Replacements in a nanobody designed against TusB

The target was the sulfurtransferase complex subunit TusB from Pseudomonadota.

Target sequence: MSILHTVNKSPFEKSSLDSCLSMAKEGSALLLIEDGIFAALKGTAKESQMKDASQKLKLYVLGPDLKARGMAEERVIEGVEVVDYAGFVDLAAAYDKVSAWV

Starting nanobody, numbered sequentially along the chain: QVQLQESGGGLVQPGGSLRLSCAASGFTSSRYVDSWVRQAPGEGREWVSSITSEDGDTYYADSVKGRFTIARDNVKNTLYLLMDSLKSDDTAVYYCARIDFGEDYVEASWGQGTQVTVSS

All structures and outcomes described here were predicted by computation, and none was measured.

Round 1 changed the binder's Arg31 to Tyr in CDR1 and Phe101 to Ile in CDR3. Arg31 had formed salt bridges with target Glu34 and Asp65, and Phe101 had rested against target Ile33, Leu62 and Phe88. The variant was predicted to bind more weakly, so the starting design remained the incumbent. Tyr31 only grazed the acidic residues and target Tyr85, and Ile101 reached only Phe88. Lost charge pairing and reduced packing could both have contributed.

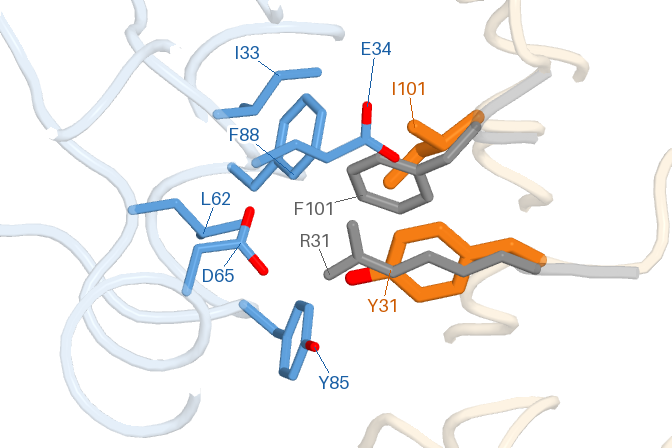
Arg31 to Tyr and Phe101 to Ile, with old side chains in gray, new ones in orange, and target residues including Glu34, Asp65 and Phe88 in blue. These views use one predicted model apiece and draw its polar contacts as dashes; the text follows the consensus of the predictions, so the two can differ.

Round 2 combined Arg31 to Pro, Val33 to Ile, Phe101 to Leu and Tyr105 to Ile. Besides the salt bridges and packing just described, this involved binder Val33, which lay against target Tyr85, and Tyr105, which brushed target Ala100. The design was predicted to bind far worse. It could not be placed reliably on TusB, leaving no contacts to explain the result.

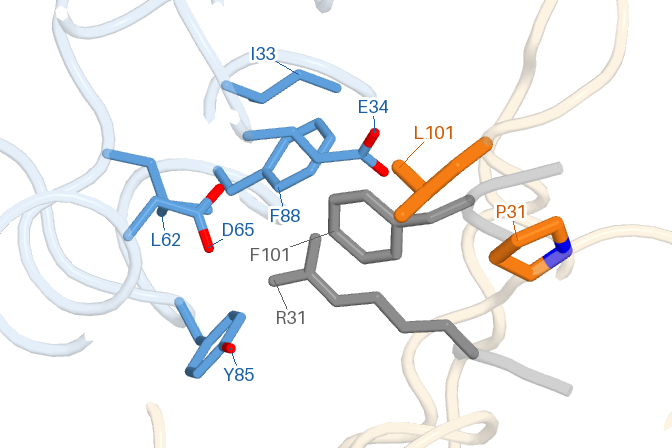
Phe101 to Leu and Arg31 to Pro, with target Ile33, Glu34, Asp65 and Phe88.

In round 3, the replacements were Arg31 to Leu, at the salt bridges, and Tyr105 to Thr, at the light contact with target Ala100. Much weaker binding was predicted, with no dependable binding geometry. Leucine cannot pair with carboxylates, a plausible cause, although its effect was not isolated.

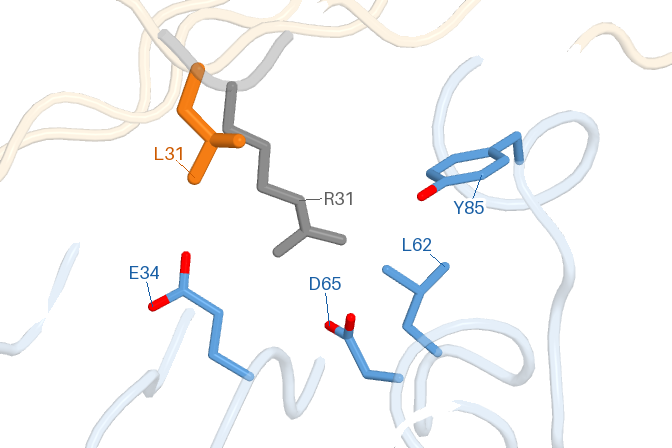
Arg31 to Leu, with target Glu34, Leu62, Asp65 and Tyr85.

Round 4 changed the binder's Val33 to Tyr and Ile99 to Leu. Val33 had contacted target Tyr85, and Ile99 in CDR3 had contacted Phe88 and Val89 on the same target helix. The pair was predicted to destabilize the complex greatly. No clear pose emerged, but tyrosine may have been too large for the space beside the helix.

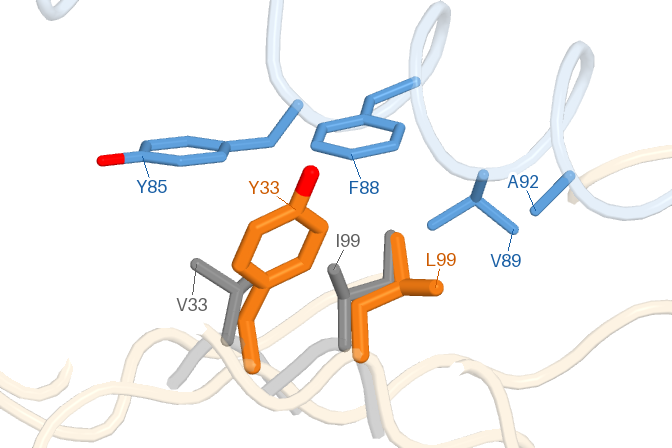
Val33 to Tyr and Ile99 to Leu, with target Tyr85, Phe88 and Val89.

Round 5 introduced Asp34 to Asn, Asp55 to Gly, Asp100 to Glu and Val106 to Ile into the binder. The aspartates had no steady target contact, whereas Val106 in CDR3 sat against the target strand residues Thr6, Val98 and Ala100. This variant was predicted to bind much more weakly. Its placement was uncertain, so altered loop shape could not be distinguished from a poor fit at position 106.

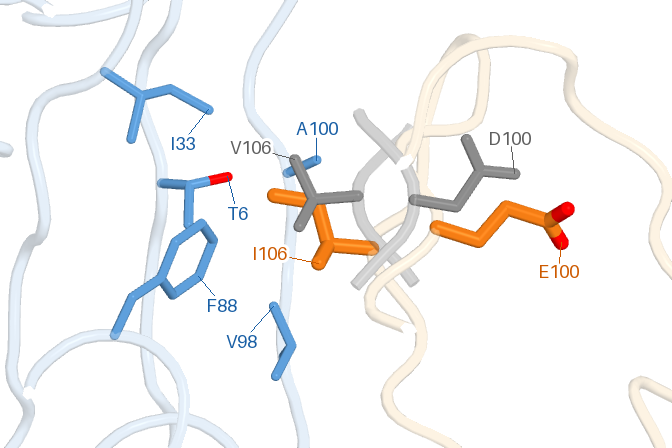
Val106 to Ile and Asp100 to Glu, with target Thr6, Val98 and Ala100.

Round 6 changed Asp104 to Thr and Tyr105 to Met, CDR3 residues that had lightly touched target Val102 and Ala100, respectively. The design was predicted to bind about as well as the incumbent and was not retained. Both new side chains stayed peripheral, and binder Arg31 gained a hydrogen bond to target Tyr85. This edge of the interface appeared fairly tolerant.

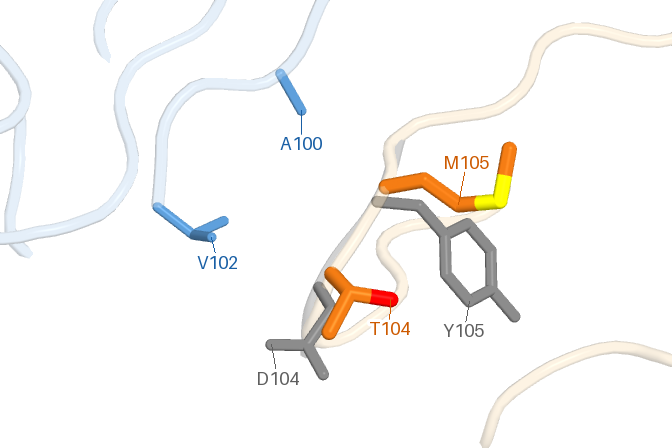
Asp104 to Thr and Tyr105 to Met, with target Ala100 and Val102.

Round 7 joined Ser50 to Gly and Thr52 to Val in CDR2 with Phe101 to Leu and Tyr105 to Pro in CDR3. Ser50 had skimmed target Tyr85 and Thr52 had packed against it, while Phe101 covered the hydrophobic patch around target Phe88 and Tyr105 bordered target Ala100. Binding was predicted to be far worse, and no reliable pose was found. Glycine and proline both alter backbone preferences and may have disturbed the loops.

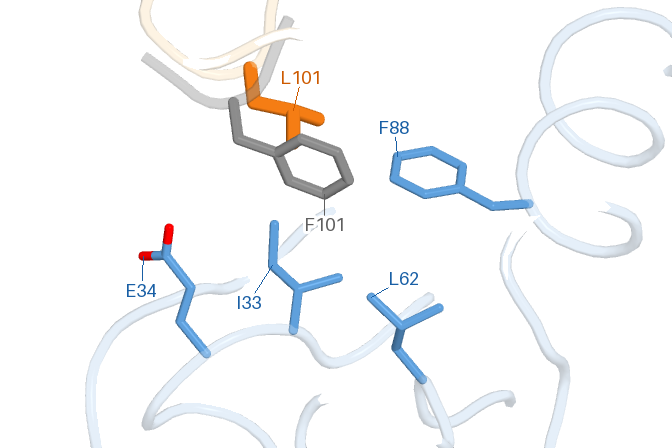
Phe101 to Leu, with target Ile33, Glu34, Leu62 and Phe88.

Round 8 changed the binder's Val33 to Ile, Tyr59 to Asn, Phe101 to Leu and Val106 to Leu. Val33 and Tyr59 had met target Tyr85, Phe101 the hydrophobic patch, and Val106 the strands. The combination was predicted to bind much more weakly. Asn59 lost steady contact and Leu101 kept only target Phe88. Binder Ile33 gained Phe88, while Leu106 traded target Ala100 for it. The loss of aromatic packing probably outweighed these additions.

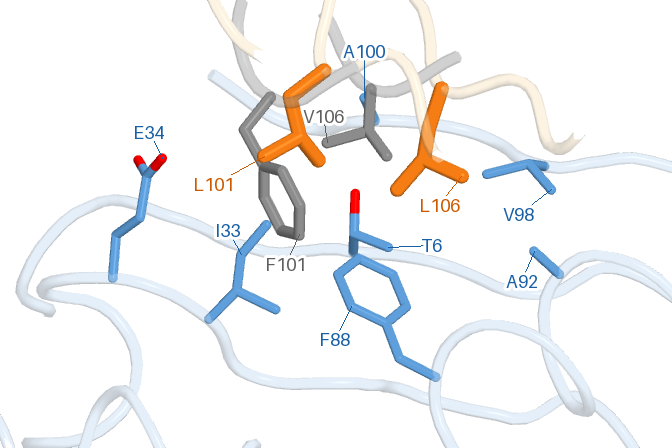
Val106 to Leu and Phe101 to Leu, with target Thr6, Ile33, Phe88, Val98 and Ala100.

Round 9 changed the binder's Val33 to Ile and Thr52 to Ile, both at positions lying against target Tyr85. The variant was predicted to bind more tightly and became the incumbent. Both isoleucines kept that contact, and binder Ile33 also reached target Phe88. Binder Ser35 now met target Val89, Ile99 reached target Ala92, and Glu103 made a backbone hydrogen bond to target Asn8, although framework Trp110 lost Val89. The modestly larger nonpolar side chains probably filled the space along the helix better.

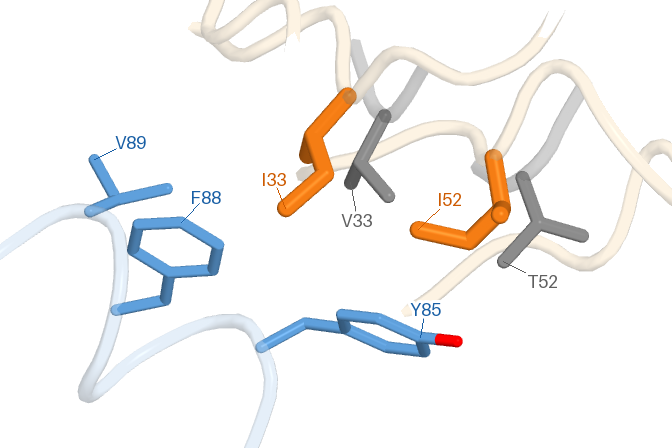
Val33 to Ile and Thr52 to Ile, with target Tyr85, Phe88 and Val89.

In round 10, the replacements were Arg31 to Val and Ile52 to Leu. Arg31 had paired with target Glu34 and Asp65, and Ile52 had leaned on target Tyr85. The design was predicted to bind far worse and had no trustworthy pose. Removal of the positive charge was again a likely contributor.

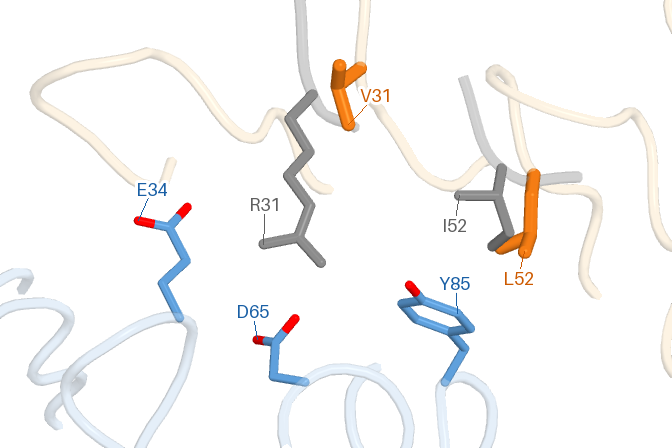
Arg31 to Val and Ile52 to Leu, with target Glu34, Asp65 and Tyr85.

Round 11 changed Ser35 to Val and Glu103 to Tyr, at the binder's contacts with target Val89 and Asn8, respectively. These replacements were predicted to destabilize the complex severely. Without a settled pose the cause remained unclear, particularly since a backbone hydrogen bond need not depend on the side chain.

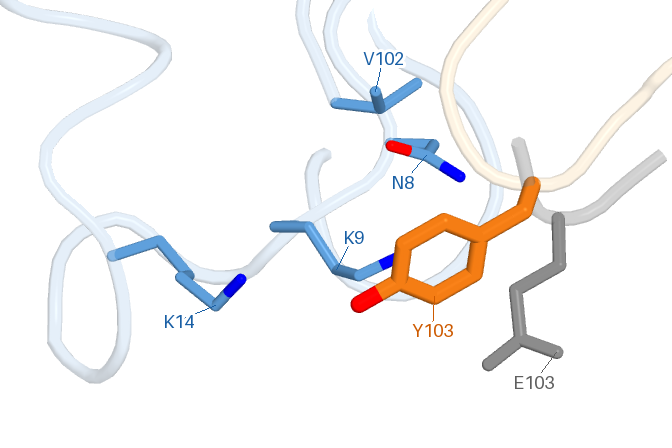
Glu103 to Tyr, laid onto the earlier design's pose, with target Asn8, Lys9, Lys14 and Val102.

Round 12 changed the binder's Ile33 to Trp, Tyr59 to Trp, Glu103 to Leu and Asp104 to Met. The first two had packed against target Tyr85, with Ile33 also on Phe88, while Glu103 bonded to target Asn8 and Asp104 grazed target Val102. Much weaker binding was predicted. The arrangement was unresolved, though bulky tryptophans could have crowded the helix.

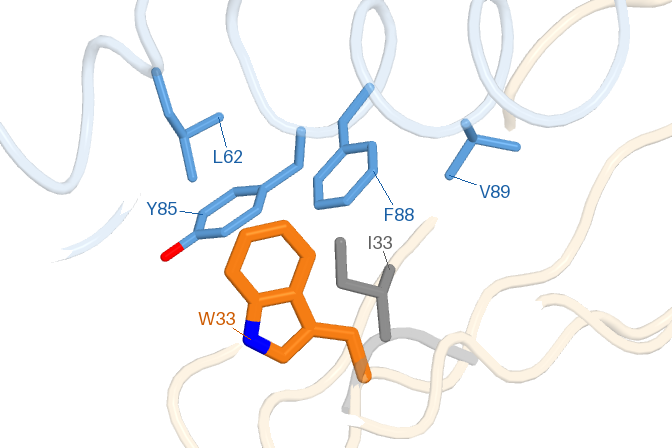
Binder Ile33 to Trp, with target Leu62, Tyr85, Phe88 and Val89.

Round 13 combined Arg31 to Asn, Ile52 to Trp, Tyr59 to Met and Ile99 to Met. These binder residues had supplied the salt bridges and packing against target Tyr85, Phe88, Val89 and Ala92. The variant was predicted to bind far worse. It could not be positioned with confidence, and no single replacement could be blamed.

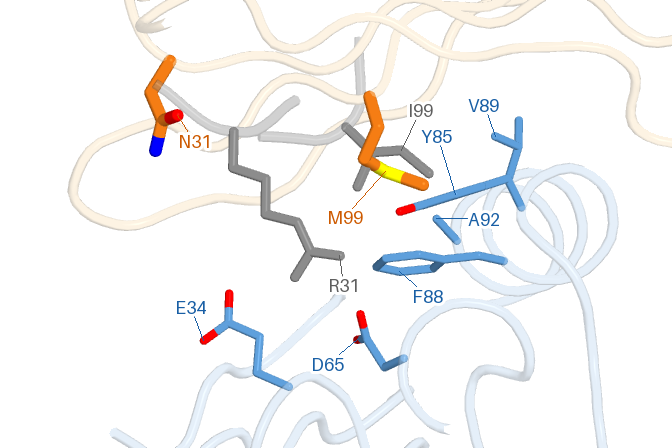
Ile99 to Met and Arg31 to Asn, with target Glu34, Asp65, Phe88 and Val89.

Round 14 changed Tyr59 to Ser, Phe101 to Leu, Tyr105 to Ile and Ala108 to Gly. In the incumbent, Tyr59 contacted target Tyr85 and Phe101 contacted target Ile33 and Phe88, while the other two made only glancing contacts. The design was predicted to bind much more weakly. Ser59 scarcely reached Tyr85, and Leu101 lost target Ile33. Binder Ile33 lost Phe88, Ile99 lost target Ala92, and Val106 exchanged target Ala100 for Phe88. The smaller side chains apparently loosened packing across the site.

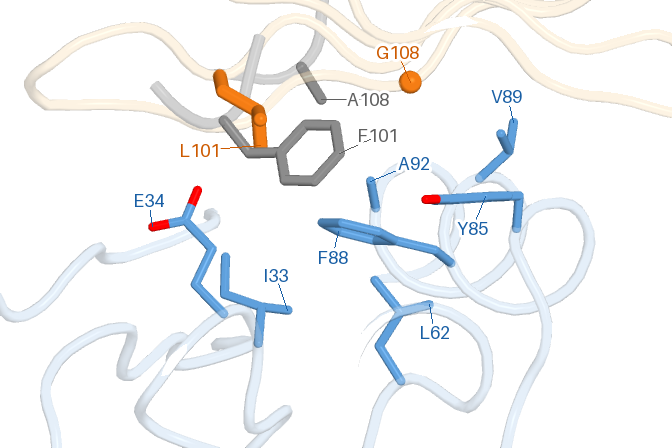
Phe101 to Leu and Ala108 to Gly, with target Ile33, Phe88, Val89 and Ala92.

Round 15 changed Ser30 to Arg and Glu103 to Asp. Ser30 in CDR1 had no steady target contact, and Glu103 had made the backbone hydrogen bond to target Asn8. The pair was predicted to stabilize the complex and was carried forward. Neither new residue held a steady contact, so the contacts did not explain the gain. Added positive charge near the target's acidic residues was one possibility.

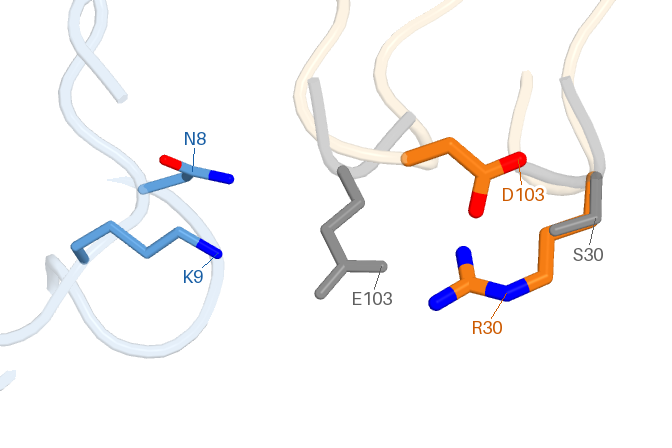
Glu103 to Asp and Ser30 to Arg, with target Asn8 and Lys9.

In round 16, the replacements were Ile52 to Thr, beside target Tyr85, and Val106 to Ile, against target Thr6, Val98 and Ala100. Binding was predicted to be far worse. Thr52 still met Tyr85, but Ile106 exchanged Ala100 for target Ile33. Binder Ile33 lost target Phe88, Ile99 lost target Ala92, and Asp104 lost a hydrogen bond to target Asn8. A larger residue at 106 may have shifted CDR3, while the reversion at 52 may have loosened packing on the helix.

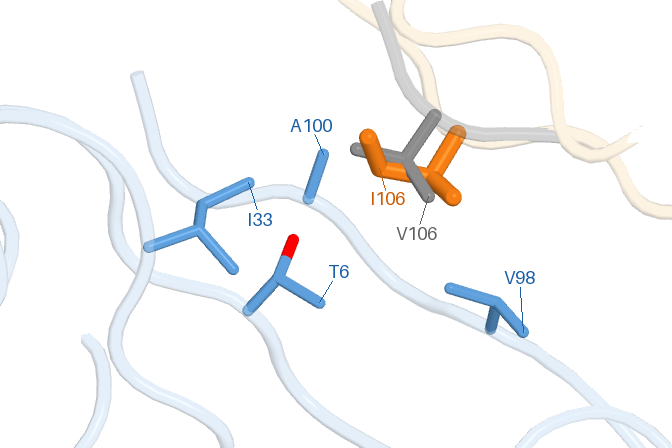
Val106 to Ile, with target Thr6, Ile33, Val98 and Ala100.

Round 17 combined Tyr32 to Ile, Phe101 to Ile, Tyr105 to Phe and Glu107 to Tyr. Of these binder residues, only Phe101 had steady contacts, with target Ile33 and Phe88. The variant was predicted to bind better and became the incumbent. Ile101 kept both contacts, Phe105 brushed target Ala100, and Ile32 and Tyr107 had no steady partners. Binder Asp103 gained backbone hydrogen bonds to target Asn8 and Lys9, while Asp104 lost its bond to Asn8 and Ile99 lost target Ala92. CDR3 may have settled more favorably, though no replacement was isolated. Ile101 had packed less fully in round 1, suggesting that its fit depended on its surroundings.

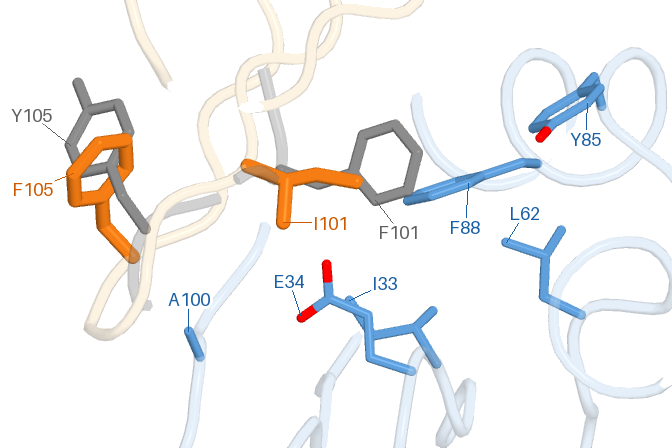
Phe101 to Ile and Tyr105 to Phe, with target Ile33, Leu62, Phe88 and Ala100.

Round 18 changed Ser50 to Val and Ile99 to Leu. Ser50 had grazed target Val89, and Ile99 had packed against target Phe88 and Val89. The design was predicted to bind more weakly and was set aside. Leu99 kept those partners, Val50 made only faint helix contacts, and binder Arg31 gained a hydrogen bond to target Tyr85. However, framework Trp47 lost Val89 and Ile101 lost target Ile33, suggesting that the new shapes displaced neighboring side chains.

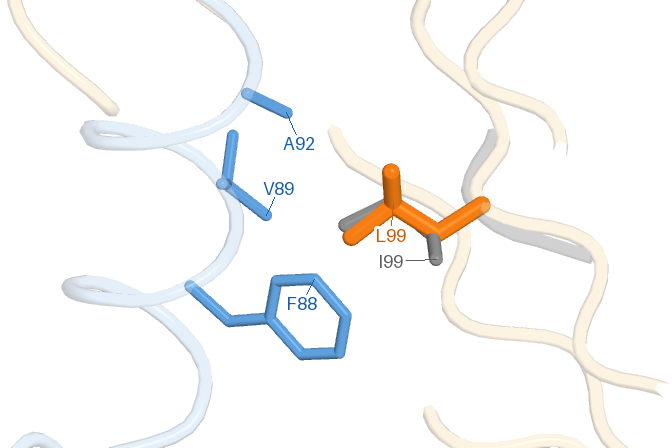
Ile99 to Leu, with target Phe88, Val89 and Ala92.

The best design overall came from round 17 and was predicted to bind far more tightly than the start, with a confidently modelled interface. It carried Ser30 to Arg, Tyr32 to Ile, Val33 to Ile, Thr52 to Ile, Phe101 to Ile, Glu103 to Asp, Tyr105 to Phe and Glu107 to Tyr.

Final sequence: QVQLQESGGGLVQPGGSLRLSCAASGFTSRRIIDSWVRQAPGEGREWVSSIISEDGDTYYADSVKGRFTIARDNVKNTLYLLMDSLKSDDTAVYYCARIDIGDDFVYASWGQGTQVTVSS

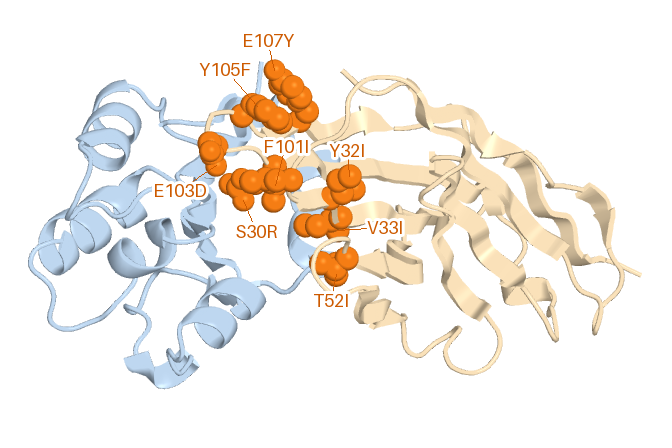
The final complex, with TusB in pale blue, the nanobody in pale orange, and side chains that differ from the start as orange spheres.

The predictions favored a closely fitted nonpolar surface over the target helix bearing Tyr85, Phe88 and Val89. The binder supplied it through isoleucines at 33, 52 and 99 and the rings of Tyr59 and Trp47, with a small Ser35 against Val89 and framework Arg45 and Trp110 against target Ala93. Phenylalanine or, in a suitable context, isoleucine at 101 covered target Ile33 and Phe88, and the compact Val106 suited the strands. Positive charge was favored opposite target Glu34 and Asp65, where binder Arg31 paired with both and Arg30 reached Glu34 in the final model. Binder Asp103 held target Asn8 and Lys9 through backbone hydrogen bonds.

The predictions disfavored designs that replaced the binder's Arg31, Tyr59 or Ile99, put a large aromatic residue at 33, used leucine at 101, or enlarged Val106. Because every round combined replacements, these were recurring patterns rather than isolated effects.